# Tuning a nanobody against cytochrome c oxidase assembly factor 6

The target is cytochrome c oxidase assembly factor 6 from Debaryomycetaceae: MGLFSGLTEVTVAPDKAQRVKCWDKRDRFFQCLDEHYIDNSLDKKELAKVNDKCGEIKKEFEEDCAASWVKYFQEKRFNDLVRQRYIAKLESEGAQPLPFKIEGVKK

The starting nanobody, numbered sequentially along its chain: QVQLVESGGGLVQSGDSLRLSCTASGRTSGIDIMGWYRQAPGKRRELVADISTSGTTSYADSVKGRFTISRDNTKDTVYLQMNSLKPEDTAVYYCNAWDFDRELEYWGKGTQVTVSS

The predicted pose of the binder on its target:
């Protein structure tokens, strides 16, 4: 029978505790990046600062998460920041369209 | 509501190759990572390989250099090319996908790979 017949059919998921550790270390690393105003932790120009200010927690994050997850979470964080700032810019100019339109040149 | 359908499993001889495929259907736009896990009789399920939408991969040490994961973004499909198969690769191989924003994990029903000596 195993753990539960439904779980054996669907499969036993990987150790939940390890995933909780991965996400905890991600969140701690991201908090460190926020505290040091680092937006793109994958940018080559920022790597020295990331390693200097956040290197210890970065190592823990990389140890507890698969490599694909480590890179993807950082890509997603930066993309989300860019999108959030773009939306905030639009909202601060609430009554105005963006100054650059694709087809706004016609007379 | 994502469904994952695996194909390509079977019985092969040691040294042979197989290619597994997994196609996602349904609300697939939120899927961040797709990959393969395997479970041999009496063992825990283990990661074999995964790949993100940007193409970054992870591999278990036991398969590095022999297995290659790839993704066809136009078809919501991932492939696992398995070369130089060994009897210890015998397992049920499960497709897996994550939607991190929704905190949802999806699994396929699995496909059997059996490698005889």
């Amino acid at each position: 029978m195993g753990l539960f017949s439904g779980l054996t059919e669907v499969t036993v998921a990987p150790d939940k505790a390890q995933r909780v550790k991965c996400w905890d270390k991600r969140d701690r690393f991201f908090q460190c990046l926020d505290e040091h105003y680092i937006d793109n932790s994958l940018d080559k120009k920022e790597l020295a600062k990331v390693n200097d200010k956040c290197g210890e927690i970065k190592k823990e994050f990389e140890e507890d998460c698969a490599a694909s997850w480590v890179k993807y979470f950082q890509e997603k964080r930066f993309n989300d920041l860019v999108r959030q700032r773009y939306i905030a810019k639009l909202e601060s100019e609430g009554a105005q369209p963006l100054p650059f339109k694709i087809e706004g040149v016609k007379k | 509501q994502v469904q994952l359908v695996e194909s390509g499993g079977g019985l092969v001889q040691s040294g042979d190759s197989l290619r597994l495929s997994c196609t996602a259907s349904g609300r697939t736009s939120g899927i961040d990572i797709m990959g393969w896990y395997r479970q041999a009789p009496g063992k825990r399920r283990e990661l074999v390989a995964d790949i993100s939408t940007s193409g970054t991969t992870s591999y278990a040490d036991s398969v590095k250099g022999r297995f290659t994961i790839s993704r066809d973004n136009t078809k919501d499909t991932v492939y696992l090319q398995m070369n130089s198969l060994k009897p210890e690769d015998t397992a049920v191989y499960y497709c897996n996908a994550w939607d991190f924003d929704r905190e949802l994990e999806y699994w396929g029903k699995g496909t059997q790979v059996t490698v005889s000596s």

Every structure, gain and loss described here is a computed estimate, not a measurement.

## 1. D32N/T53I/W98N/E105D

D32N/T53I/W98N/E105D scores far below the starting design. In CDR3, Trp98 lies against the target's Arg19, Trp23 and Trp69, whereas Asn98 only hydrogen-bonds to Arg19, and the binder shifts. Its Asn32 and Asp105 preserve the old interactions, so the lost aromatic surface is the likeliest cost.

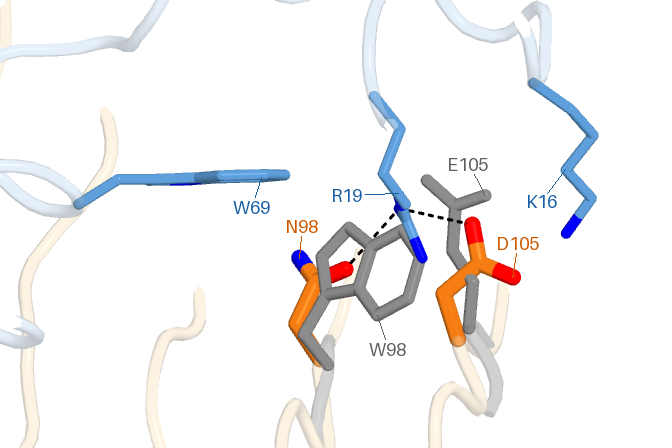
W98N and E105D near target Lys16, Arg19 and Trp69, with old side chains gray, new ones orange and target residues blue. Only one of the repeated predictions is pictured each time, with dashes for its possible hydrogen bonds; the description keeps to bonds found in a majority of the models.

## 2. I33F/T53I/W98N/E103F

With I33F/T53I/W98N/E103F, the design scores above the start and becomes the best so far. In CDR1, Phe33 adds target Ser68 to isoleucine's contacts with Trp69 and Tyr72. In CDR3, Glu103 has no steady partner, but Phe103 covers target Lys16, Arg19, Val20 and Trp23, plausibly replacing packing lost with the binder's Trp98. The binder also moves, pairing the backbone of its framework Arg45 with target Ala13.

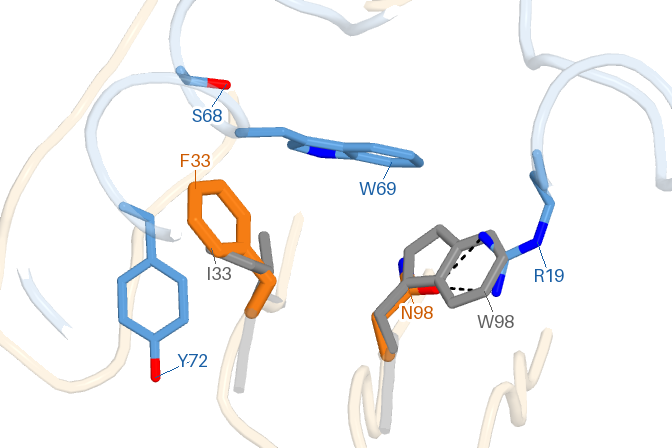
I33F and W98N beside target Arg19, Ser68, Trp69 and Tyr72.

## 3. F100Y/L104D/E105Y

The CDR3 swaps F100Y/L104D/E105Y score far below the best design so far. No reliable complex emerges, so only the old contacts offer clues. Binder Phe100 sits among target Trp23, Trp69, Tyr72 and Phe73, where an added hydroxyl may be hard to bury. E105Y also removes the charge that pairs with target Arg19.

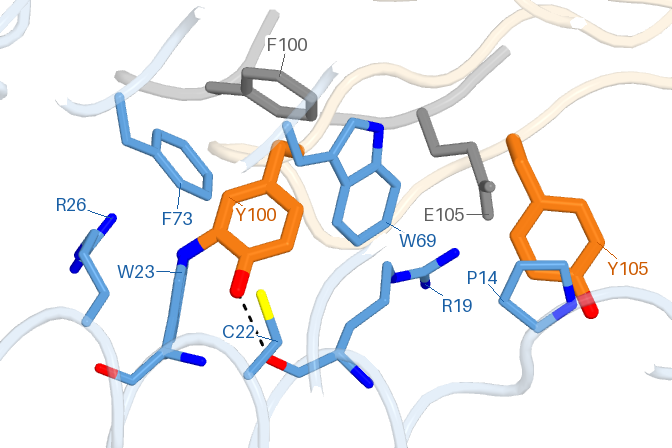
F100Y and E105Y near target Arg19, Trp23, Trp69 and Phe73.

## 4. D32G/F33Y/F100Y/L104F

D32G/F33Y/F100Y/L104F lands far below the best design so far, with no dependable placement. Glycine removes the CDR1 side chain that hydrogen-bonds to target Tyr72, while both tyrosines add polarity to rings facing target Trp69. Any of these could contribute.

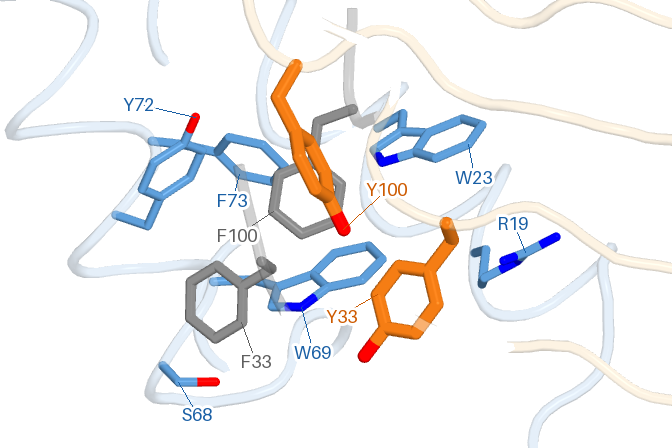
F100Y and F33Y with target Trp23, Ser68, Trp69, Tyr72 and Phe73.

## 5. S54H/R102E/E105D

S54H/R102E/E105D scores above the best design so far, and all three swaps carry forward. The shorter Asp105 keeps the salt bridge to target Arg19, and binder Asn98 now reaches target Trp69. His54 in CDR2 only grazes the target, and CDR3 position 102 has no steady partner before or after, so the contacts don't clearly explain the gain.

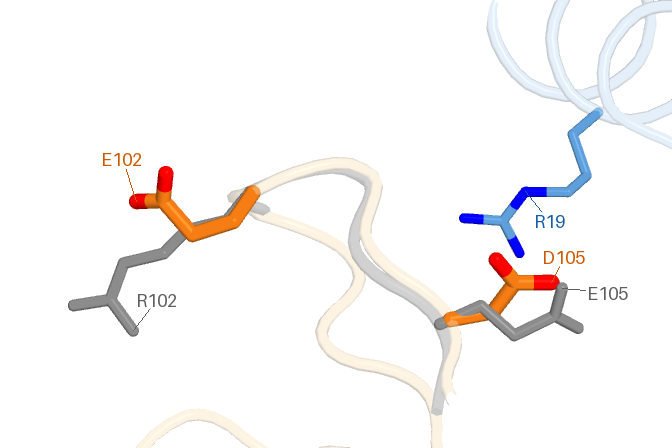
E105D and R102E shown with target Arg19.

## 6. D50S/S58V/N98L/F103Q

After D50S/S58V/N98L/F103Q, the design scores far below the best so far, and its position is uncertain. The swaps replace CDR2 Asp50 and CDR3 Asn98, which hydrogen-bond to target Ser68 and Arg19 respectively. Polar glutamine is probably also a poor substitute for the broad face of binder Phe103.

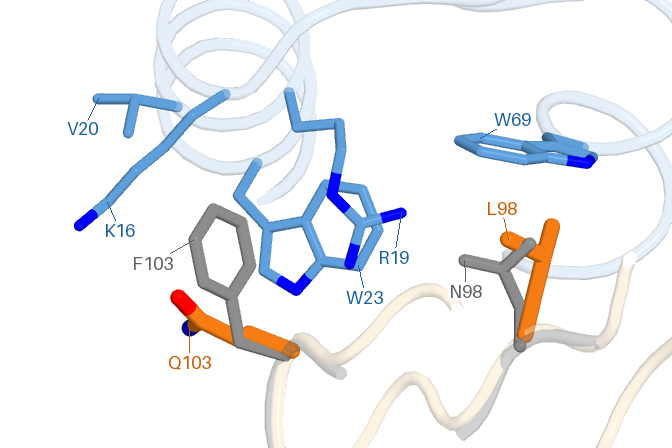
F103Q and N98L near target Lys16, Arg19, Val20, Trp23 and Trp69.

## 7. I53R/F100V/F103L

I53R/F100V/F103L scores far below the best design so far. Binder Val100 keeps target Trp69 and Phe73 but loses Trp23 and Tyr72, while Leu103 reaches only target Trp23. The binder shifts, and although its Arg53 rests on target Tyr72, the backbone bond to Ala13 breaks. Smaller hydrophobic side chains apparently cannot fill in for the rings.

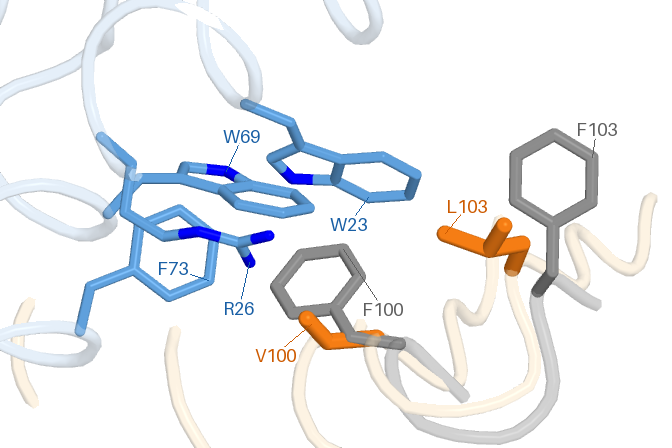
F100V and F103L beside target Trp23, Arg26, Trp69 and Phe73.

## 8. S52Y/S58T/D101N/L104I

The design carrying S52Y/S58T/D101N/L104I falls far below the best so far and has no convincing docked arrangement. Ser52 in CDR2 lies against target Tyr72, where a tyrosine may not fit. D101N also neutralizes the CDR3 partner of target Lys76.

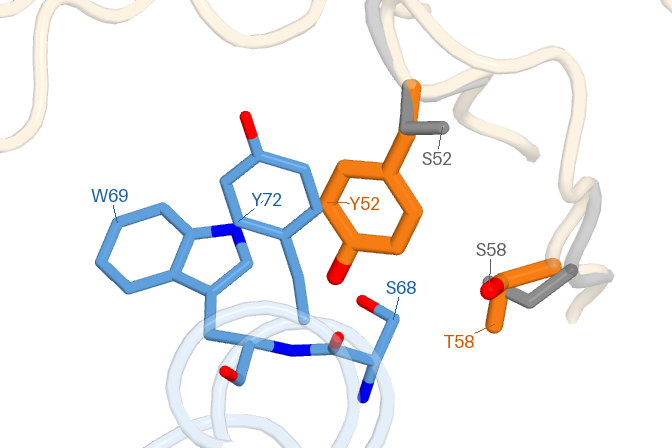
S52Y and S58T near target Ser68, Trp69 and Tyr72.

## 9. D32N/E102R/F103E

D32N/E102R/F103E scores far below the best design so far. Binder Asn32 still bonds to target Tyr72, and position 102 stays free. Glu103, however, retains only target Trp23, giving up Lys16, Arg19 and Val20, and binder Phe100 loses its hold on Trp23. This points to the missing ring: despite its positive charges, this helix seems to prefer aromatic packing here to an acid.

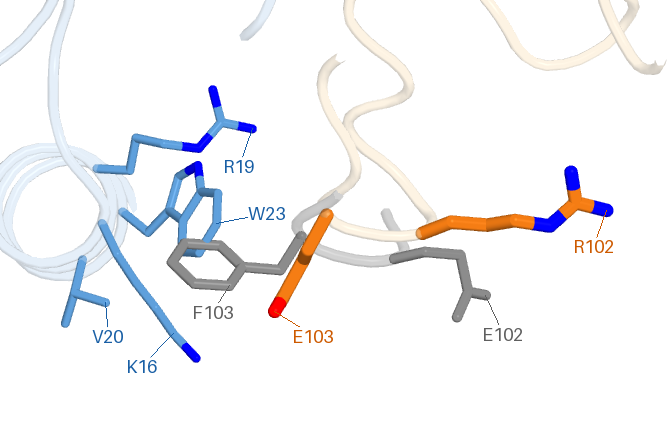
F103E and E102R with target Lys16, Arg19, Val20 and Trp23.

## 10. D50N/S52G/N98T/D101T

With D50N/S52G/N98T/D101T, the design scores far below the best so far and cannot be placed reliably. The replaced CDR2 and CDR3 side chains supply polar links to target Ser68, Arg19 and Lys76, plus packing against Trp69 and Tyr72. Their separate contributions can't be untangled.

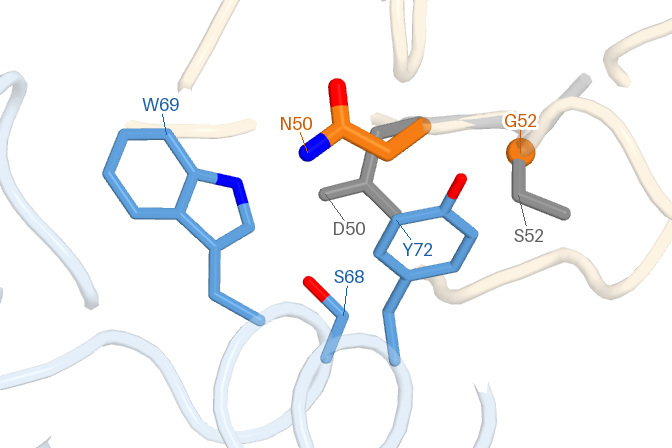
D50N and S52G beside target Ser68, Trp69 and Tyr72.

## 11. N98T/F100Y/D105E

N98T/F100Y/D105E comes in far below the best design so far, without a trustworthy complex. Binder Glu105 already pairs with target Arg19 in design 2, making it an unlikely cause. Suspicion falls on the recurring Tyr100 hydroxyl, or on branched Thr98 replacing the asparagine beside target Trp69.

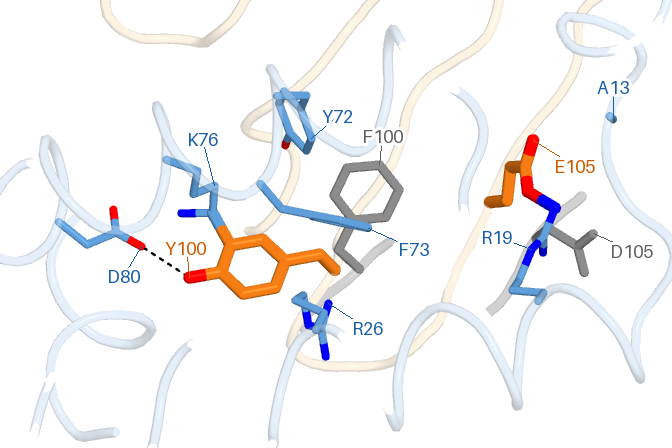
F100Y and D105E near target Arg19, Tyr72, Phe73 and Lys76.

## 12. F33W/N98S/D105E

The swaps F33W/N98S/D105E score far below the best design so far and leave the docking unresolved. Tryptophan may be too bulky where binder Phe33 meets target Ser68, Trp69 and Tyr72. Ser98 may also be too short to reach target Arg19 and Trp69.

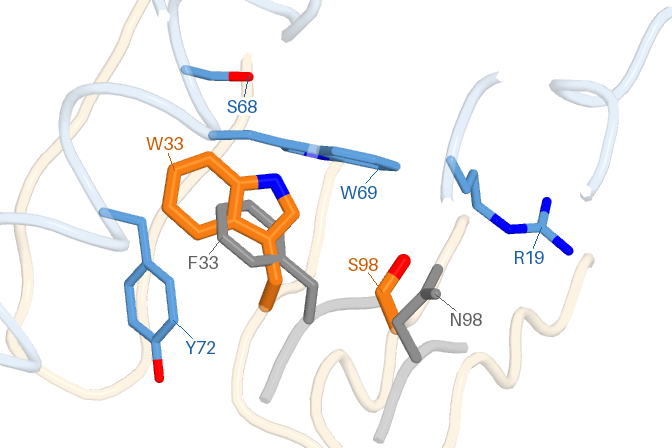
F33W and N98S with target Arg19, Ser68, Trp69 and Tyr72.

## 13. F33V/F100L/F103Q

F33V/F100L/F103Q scores far below the best design so far. Binder Val33 touches only target Trp69, Leu100 loses target Trp23, and Gln103 touches nothing but that tryptophan. The binder shifts and gains CDR2 contacts around target Ser68, which apparently don't make up for the missing rings.

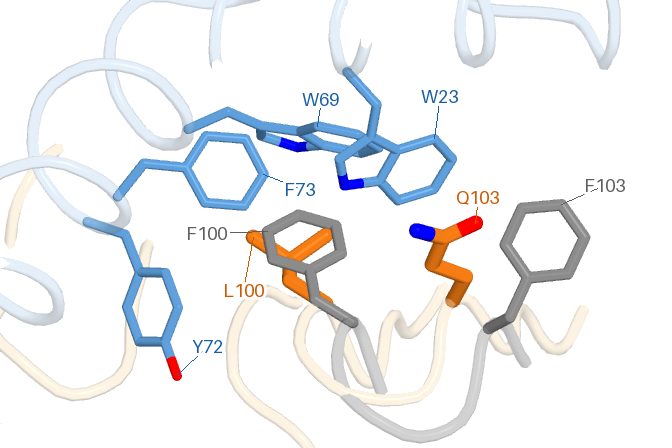
F100L and F103Q beside target Trp23, Trp69, Tyr72 and Phe73.

## 14. S52I/H54W/F100W/F103V

S52I/H54W/F100W/F103V puts the design far below the best so far, with no settled binding mode. Larger CDR2 side chains could crowd target Tyr72. In CDR3, Trp100 may overfill the aromatic site, while Val103 probably covers too little of the target helix around Val20.

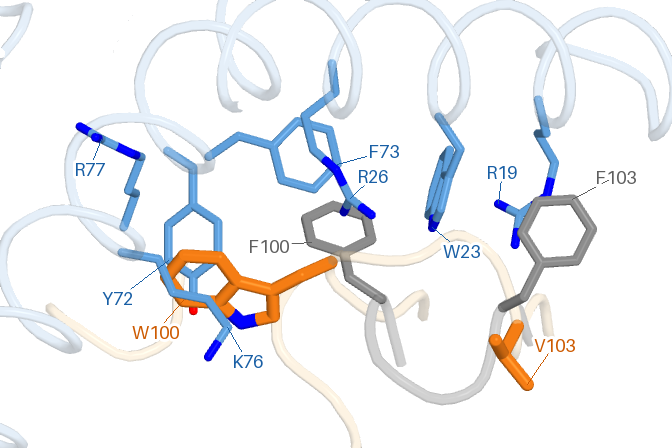
F100W and F103V near target Arg19, Trp23, Tyr72 and Phe73.

## 15. S29F/S52N/D105S

S29F/S52N/D105S scores above the best design so far and replaces it. Binder Asn52 lies against target Tyr72 just as serine does, and CDR1 position 29 still has no steady partner. Ser105 gives up the salt bridge to target Arg19. Also lost are the Asn98 hydrogen bond to target Arg19, the Phe100 backbone bond to target Trp23 and the Asp101 salt bridge to target Lys76. The contacts don't explain the gain, but suggest these polar links are dispensable.

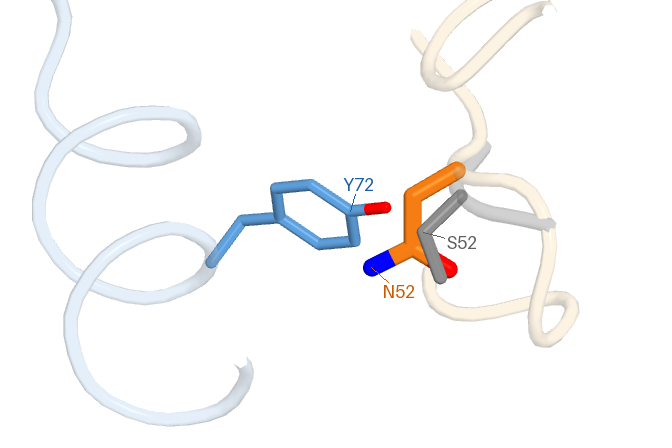
S52N beside target Tyr72.

## 16. G30R/D32Y/F33Y

The CDR1 swaps G30R/D32Y/F33Y score far below the best design so far, and no reliable complex is predicted. The tyrosines replace binder Asp32 and Phe33, which both meet target Tyr72, and may crowd it. Gly30 has no steady contact, though replacing it could reshape the loop.

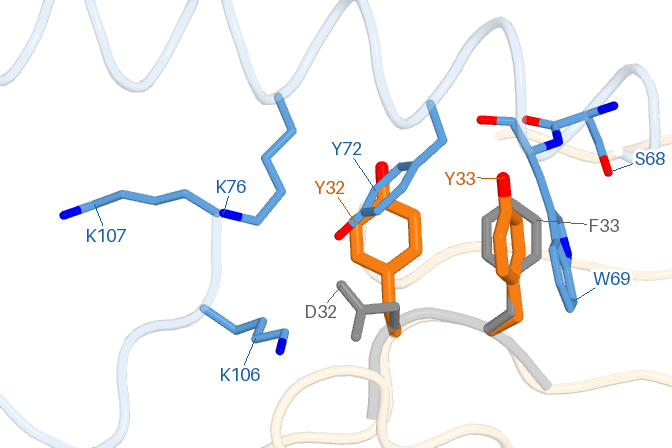
F33Y and D32Y near target Ser68, Trp69, Tyr72 and Lys76.

## What the predictions favor

Design 15 is the best overall and scores far above the start, with a confidently predicted interface. It carries S29F/I33F/S52N/T53I/S54H/W98N/R102E/E103F/E105S.

Its sequence: QVQLVESGGGLVQSGDSLRLSCTASGRTFGIDFMGWYRQAPGKRRELVADINIHGTTSYADSVKGRFTISRDNTKDTVYLQMNSLKPEDTAVYYCNANDFDEFLSYWGKGTQVTVSS

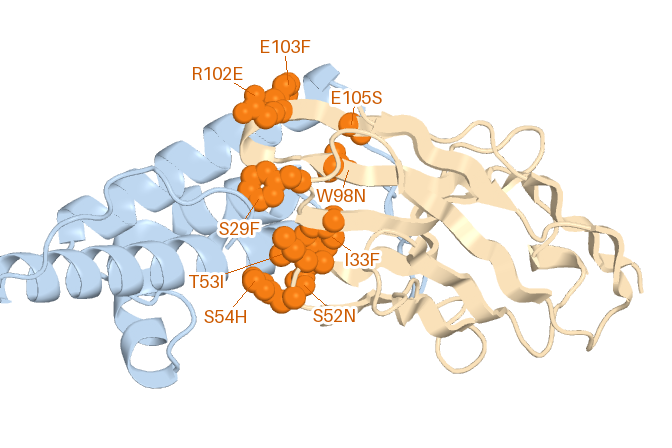
The final complex, with the target pale blue, the binder pale orange and side chains that differ from the start as orange spheres.

The predictions favor three binder phenylalanines across two target helices. Phe33 meets target Ser68, Trp69 and Tyr72; Phe100 sits among target Trp23, Trp69, Tyr72 and Phe73; and Phe103 covers target Lys16, Arg19, Val20 and Trp23.

Around them, compact polar side chains fit well. Binder Asp32 and Asp50 hydrogen-bond to target Tyr72 and Ser68, while Asn52 and Asn98 rest against target Tyr72 and Trp69. The framework holds a target loop, with Arg45 and Leu47 making backbone bonds to target Ala13 and Thr11. Salt bridges to target Arg19 and Lys76 appear optional.

Because the swaps always come in groups, rules for single positions remain inferences. Still, every design that replaces one of the three phenylalanines scores far below its parent. The predictions argue against shrinking those rings, using tyrosine or tryptophan at 33 or 100, putting a polar residue at 103, or adding a bulky one at 52.